# A nanobody interface on the helix and strand of Clostridial Prp

The nanobody covered a helix face and a neighbouring strand on Prp, a ribosomal processing cysteine protease from Clostridia. The helix presented hydrophobic side chains flanked by polar ones, while the strand offered backbone groups, a methionine and basic residues. All structures and binding effects described here came from computation rather than measurement.

Target sequence: MVRVEIFEDDAGRIAAFQVEGHAGFGESGEDLVCAAVSVLTQTAVLGLEHHLDASPEVEVDKGRLRCTLPVLTVKNAERAEVILRTMYLGLMAIAENYDQYIQVKMRRWTGC

Starting nanobody: EVQLVESGGGLVQAGGSLRLSCVASGINVEYHIMAWYRQPPGNERDWVATIGILKTKYADSVKGRFTVSRDNAKNTLYLQMNSLEPEDTATYYCWDQNEDIWGQGTLVTVSS

Numbering is sequential along each chain and follows no antibody scheme. At the start, binder Y31 and I33 in CDR1 lay against the helix, and binder I53, L54 and K55 in CDR2 hydrogen-bonded through their backbone to target E96. In CDR3, binder N98 and E99 reached the strand. Each variant was built on the running best and compared with it.

## CDR1 and CDR2 against the helix

The prediction for Y31N/I53P was a loss in affinity. Binder Y31 had rested against target R85, Y88 and L89, and binder I53 against target L89 and M92. The variant could not be placed reliably, so its contacts were unknown. Asparagine offers less packing surface, and proline lacks a backbone NH to donate to target E96, so either substitution may have contributed.

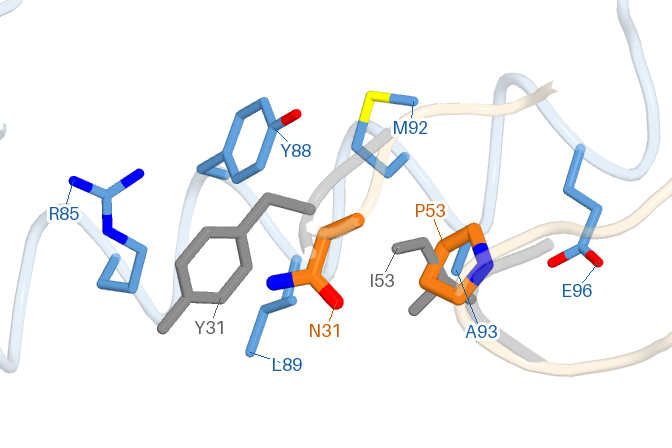
Y31N/I53P beside target R85, Y88, L89, M92 and E96, with old side chains in gray, new ones in orange and target residues in blue. Dashes in these pictures mark polar contacts in a single prediction; the text goes by what most predictions agree on, which may be fewer bonds.

Predicted affinity following G26S/Y31D/G52V decreased sharply. Binder G26 had made no lasting contact, and binder G52 had only grazed target E96. No dependable binding geometry emerged. Removing the ring at binder position 31 or crowding the CDR2 turn with valine could explain the loss, although the effects were not separable.

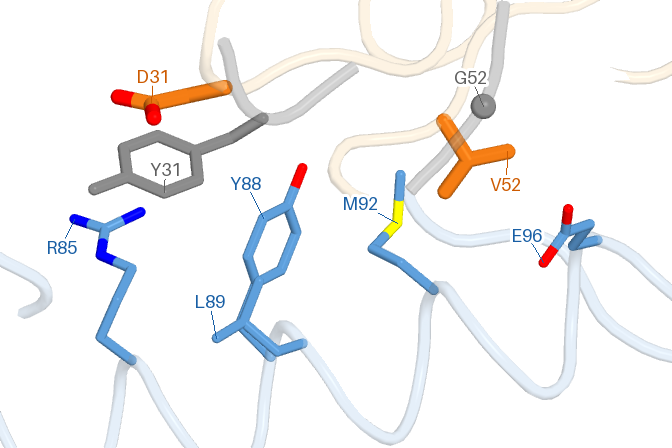
Y31D and G52V with target R85, Y88, L89, M92 and E96.

With G52D/I53F, the modelled association seemed to deteriorate greatly, and the binder's position was again unresolved. Aspartate would put a negative charge near target E96, while phenylalanine might not fit where binder I53 had met target L89 and M92. The starting design remained the running best.

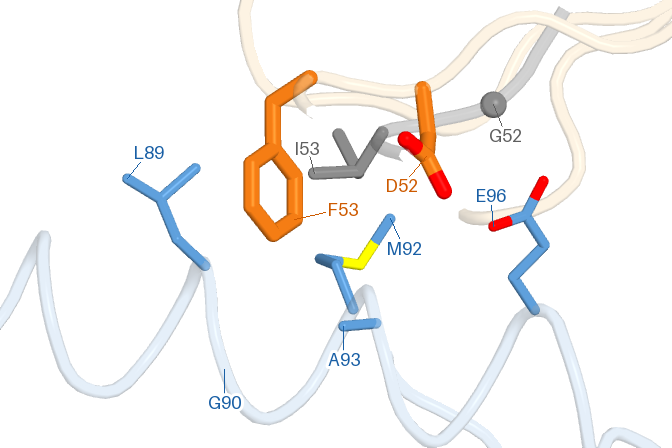
G52D/I53F with target L89, G90, M92, A93 and E96.

## CDR3 and the CDR2 turn

The computed result for Q97D was a large gain in affinity. Binder Q97 had brushed target A95 and D99, whereas the aspartate lightly touched target K105. The larger change involved binder N98, which gave up its hydrogen bond to target Y88 and its contact with target M92. It instead bonded through its backbone to target K105, and both lay against target M106 and hydrogen-bonded to that residue's backbone. Binder I33 also lost contact with target E96.

A shorter, acidic side chain plausibly favored the basic strand over the vicinity of target D99, letting the loop settle there. Q97D was carried forward.

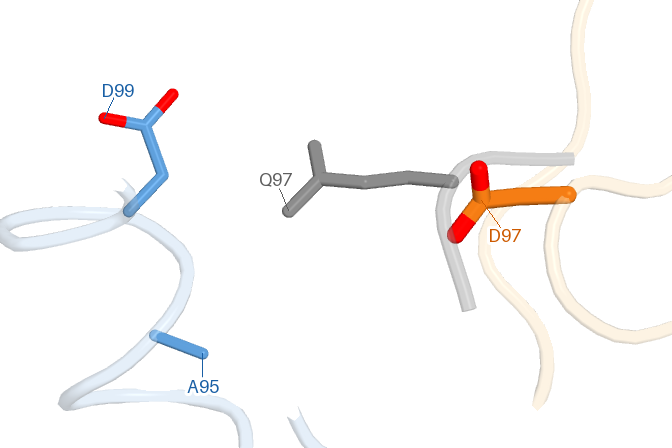
Q97D with target A95 and D99.

Relative to this new running best, predicted affinity fell steeply following G26P/G52N/I53K. Binder G26 and G52 had made only glancing contact with target R108 and E96, respectively. The variant had no reliable placement. A charged lysine would be a poor replacement for isoleucine against target L89 and M92, though losing the flexible glycines may also have mattered.

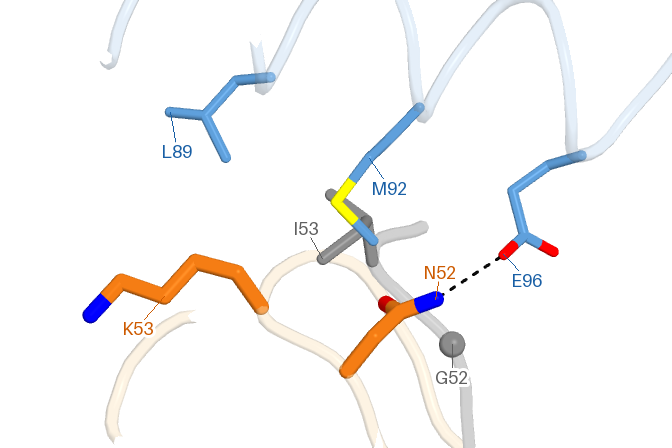
G52N and I53K with target L89, M92 and E96.

With N98Q, the computed association appeared much weaker. Glutamine stayed against target M106 and formed a hydrogen bond to target Y88, but lost the asparagine's bonds to target K105 and the M106 backbone. In this loop, an extra methylene apparently put the polar groups out of register with the strand.

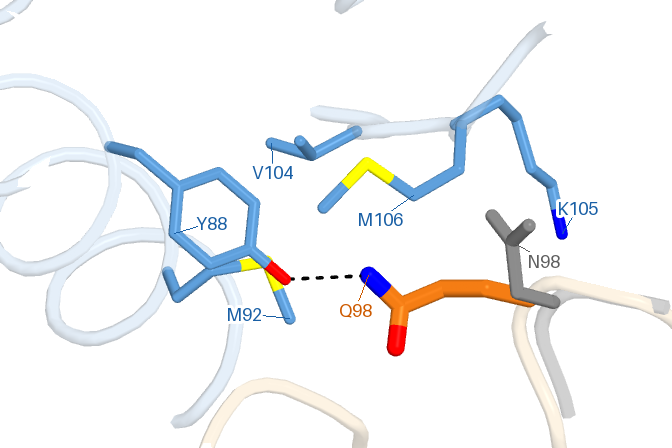
N98Q with target Y88, M92, V104, K105 and M106.

The prediction for E99F was a large loss in affinity. Binder E99 only skimmed target M106 in the running best, whereas phenylalanine lay against target M106 and R107. Binder H32 also reached target M106, and binder D97 gained a salt bridge and a backbone hydrogen bond to target K105. However, binder N98 lost its hydrogen bonds to the strand, and binder Y31 its packing against target Y88. The added contacts seemingly could not make up for the lost strand bonds.

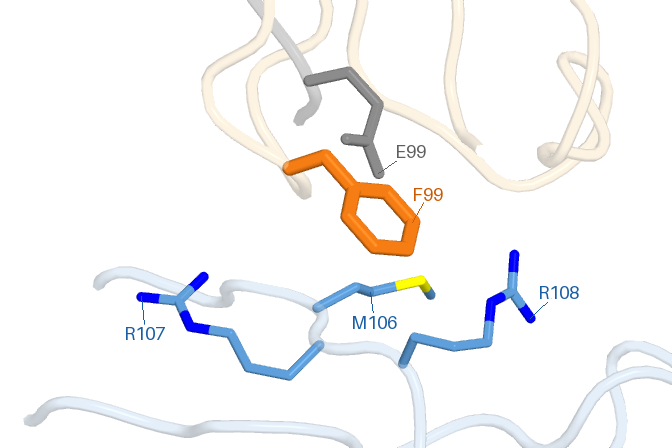
E99F with target M106, R107 and R108.

## Side chains along the helix face

Predicted affinity following Y31L/K55Q decreased. Leucine kept contact with target Y88 and L89 but did not reach target R85. Binder Q55, like the lysine before it, hydrogen-bonded to target N97 and, through its backbone, to target E96. New contacts of binder I33, K57 and D97, with target E96, N97 and K105 respectively, did not compensate.

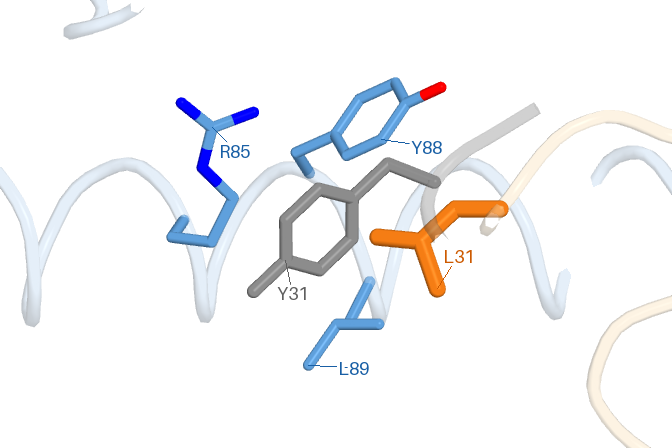
Y31L with target R85, Y88 and L89.

With Y31I, the modelled association seemed to worsen greatly. Isoleucine also met target Y88 and L89, but lacked the tyrosine's contact with target R85 and its backbone hydrogen bond to target Y88. Binder D97 and N98 gained contacts with target K105 without offsetting the loss. Hydrophobicity alone therefore appeared insufficient at binder position 31.

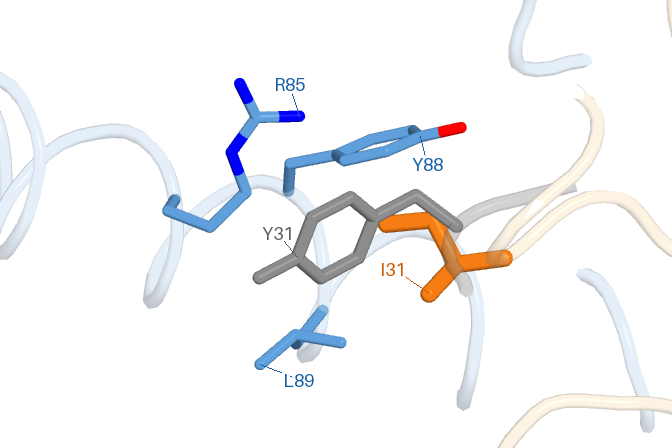
Y31I with target R85, Y88 and L89.

The computed result for Y31L alone was a loss in affinity. The same tyrosine contacts disappeared, while binder I33 gained contact with target E96, and binder D97 and N98 with target K105. Leucine was thus enough to account for the decline of Y31L/K55Q. It cost less than isoleucine, perhaps because it branches farther from the backbone, but the contacts did not clearly explain the difference.

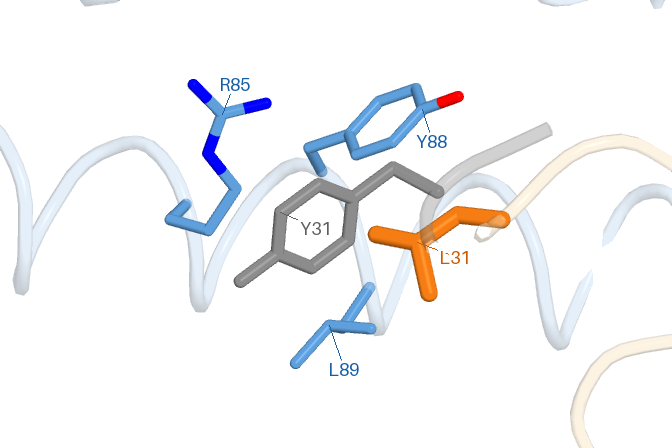
Y31L beside target R85, Y88 and L89.

Predicted affinity following I33K/K55R increased over the running best. Binder I33 had rested on target M92, which the lysine only grazed. Binder R55 preserved the hydrogen bonds to target E96 and N97, and binder H32 came into contact with target M106. That added packing may have helped, but the contacts offered no clear explanation, and neither substitution was tested alone. Both were carried forward with Q97D.

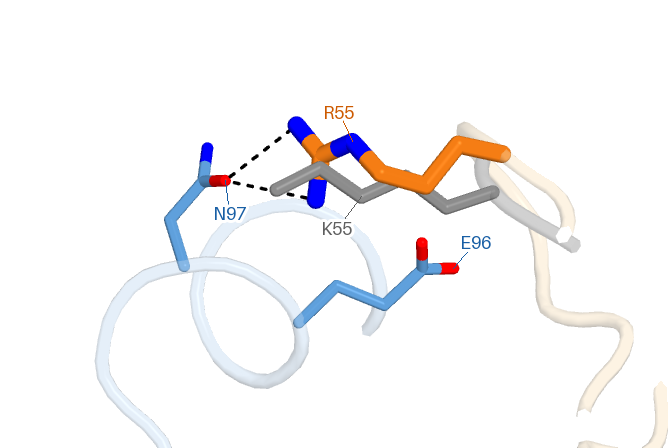
K55R with target E96 and N97.

## Between the helix and the strand

With N28R/N98Q, the computed association seemed to deteriorate severely. Binder N28 had no stable partner, whereas arginine formed a salt bridge with target E81 but also approached the like charge of target R85. Binder Q98 lay against target M92 and M106 without the asparagine's hydrogen bonds to the strand. The earlier N98Q result suggested that glutamine could account for the loss, leaving the arginine's net effect unknown.

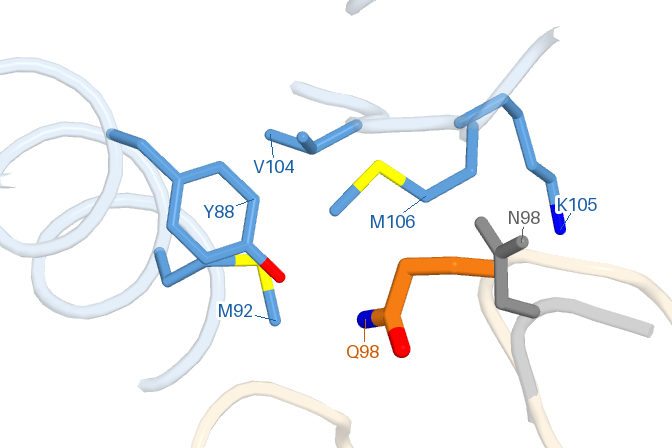
N98Q beside target Y88, M92, V104, K105 and M106.

The prediction for N98I was a large drop in affinity. Isoleucine nestled among target M92, K105 and M106, but its side chain cannot form hydrogen bonds, and the backbone bond to target K105 was also lost. Nonpolar contact appeared to be a poor substitute for polar pairing with the strand.

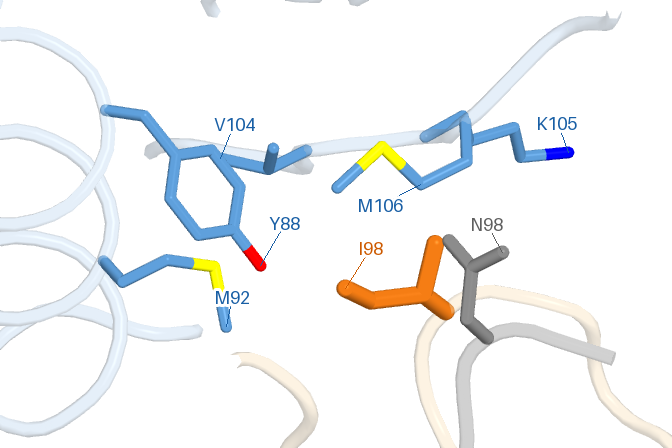
N98I with target Y88, M92, V104, K105 and M106.

Modelled affinity following Y31G/N98F decreased greatly. Glycine removed the tyrosine's packing and left only slight contact with target L89 and M92. Phenylalanine, like isoleucine, met target M92, K105 and M106 without hydrogen bonding. Binder E30 and I53 gained contact with target L89 and A93, respectively, while binder H32 left target M106. The hold on both helix and strand had probably suffered.

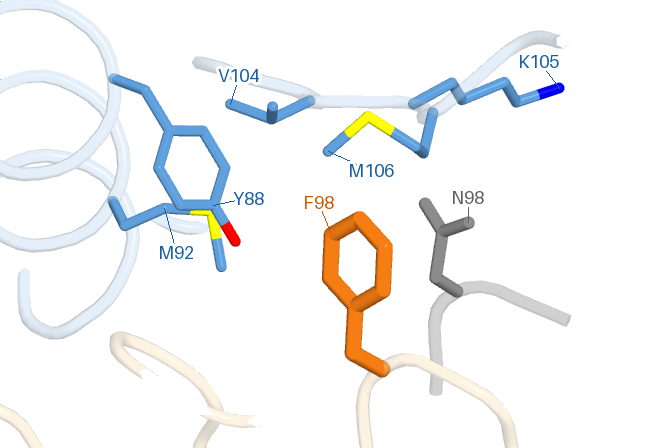
N98F with target Y88, M92, V104, K105 and M106.

With N98Q alone, now on the background containing I33K/K55R, the predicted association again seemed far weaker. Glutamine contacted target M92 and M106 and hydrogen-bonded to the backbone of target V104, while binder D97 gained a backbone bond to target K105. These apparently did not replace the asparagine's bonds, notably the one to the backbone of target M106.

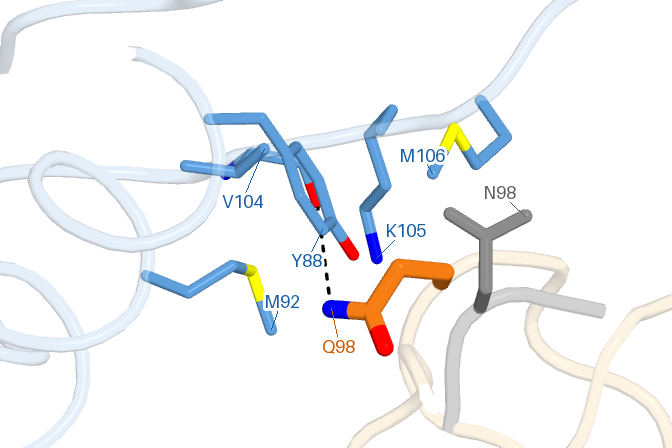
N98Q among target Y88, M92, V104, K105 and M106.

## The CDR2 and CDR3 contact patches

The computed result for I53G/R55Q was a large loss in affinity, with no trustworthy arrangement of the complex. Binder I53 and R55 had both bonded through their backbone to target E96. Because glutamine at binder position 55 had earlier preserved the local hydrogen bonds, the likelier cause was glycine, which would remove the packing against target L89 and M92 and loosen the turn.

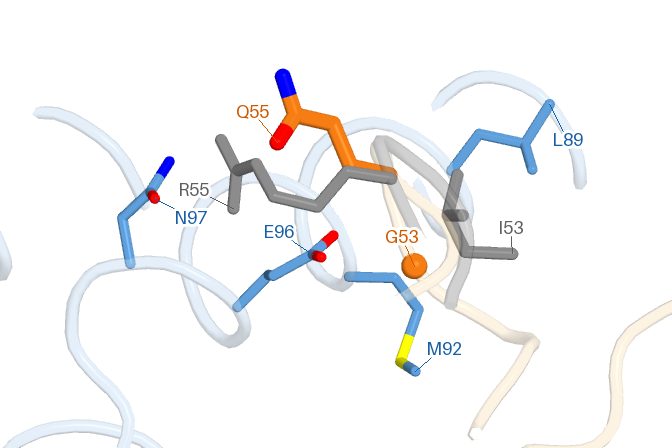
I53G/R55Q with target L89, M92, E96 and N97.

Predicted affinity following L54F/N98Q/E99F increased, and the variant became the running best. Binder F54 kept the leucine's contacts with target A93 and E96 and extended to target M92. Binder Q98 lost the backbone bond to target K105, but lay against target M92 and M106, bonded to the backbone of target V104, and paired backbone to backbone with target M106. Binder F99 covered target M106 and R107, where the glutamate had by then lacked a steady partner.

Elsewhere, binder R55 added a hydrogen bond to the backbone of target E96, and binder D97 gained a salt bridge and a backbone bond to target K105. Binder Y31 lost its packing against target Y88.

N98Q and E99F had each been strongly unfavorable alone, and each had then cost binder position 98 its hydrogen bond to the backbone of target M106. The combination supplied such a bond, which suggested that the substitutions cooperated. L54F was never isolated, however, so the gain could not be assigned to any one substitution or pair.

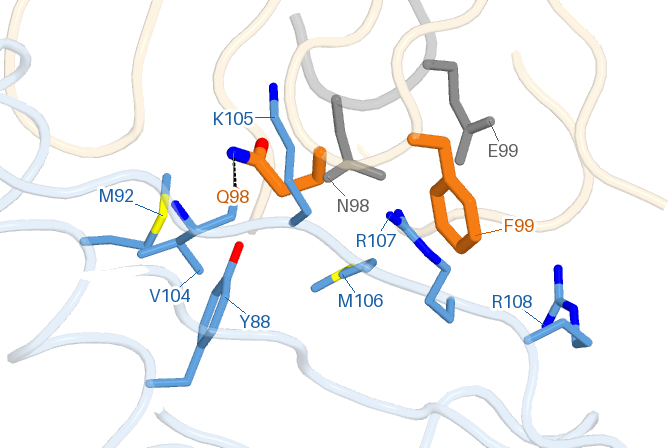
N98Q and E99F with target Y88, M92 and V104 through R108.

## The whole interface

The best design overall carried I33K/L54F/K55R/Q97D/N98Q/E99F. It was predicted to bind far better than the starting nanobody, and its interface was modelled with confidence.

Final nanobody: EVQLVESGGGLVQAGGSLRLSCVASGINVEYHKMAWYRQPPGNERDWVATIGIFRTKYADSVKGRFTVSRDNAKNTLYLQMNSLEPEDTATYYCWDDQFDIWGQGTLVTVSS

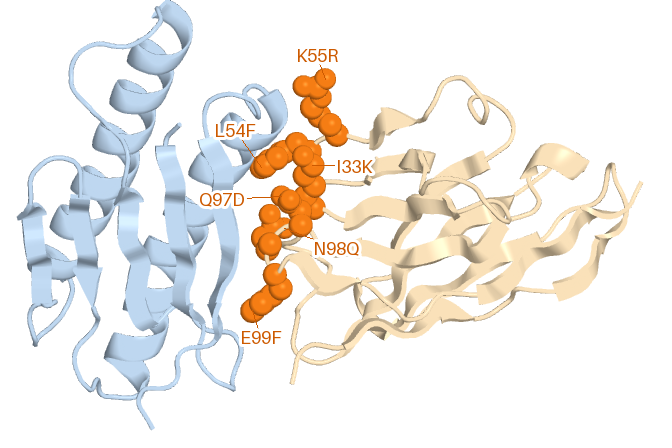
The final complex, with the target in pale blue, the binder in pale orange and side chains that differ from the start as orange spheres.

On the helix, the predictions favored tyrosine at binder position 31, reaching target R85 and L89, and isoleucine at binder position 53, against target L89 and M92. The backbone of binder positions 53 to 55 held target E96. Leucine or phenylalanine suited binder position 54, and a long polar side chain at binder position 55 reached target N97. Every variant that replaced binder Y31, G52 or I53 was disfavored, although the latter two were changed only in combinations.

On the strand, the predictions favored aspartate at binder position 97, near target K105, and an amide residue at binder position 98 that hydrogen-bonded to the backbone of target M106. Asparagine did so once Q97D was present, whereas binder Q98 and F99 were favored only together and alongside binder F54. The predictions argued against trading that hydrogen bond for additional hydrophobic packing.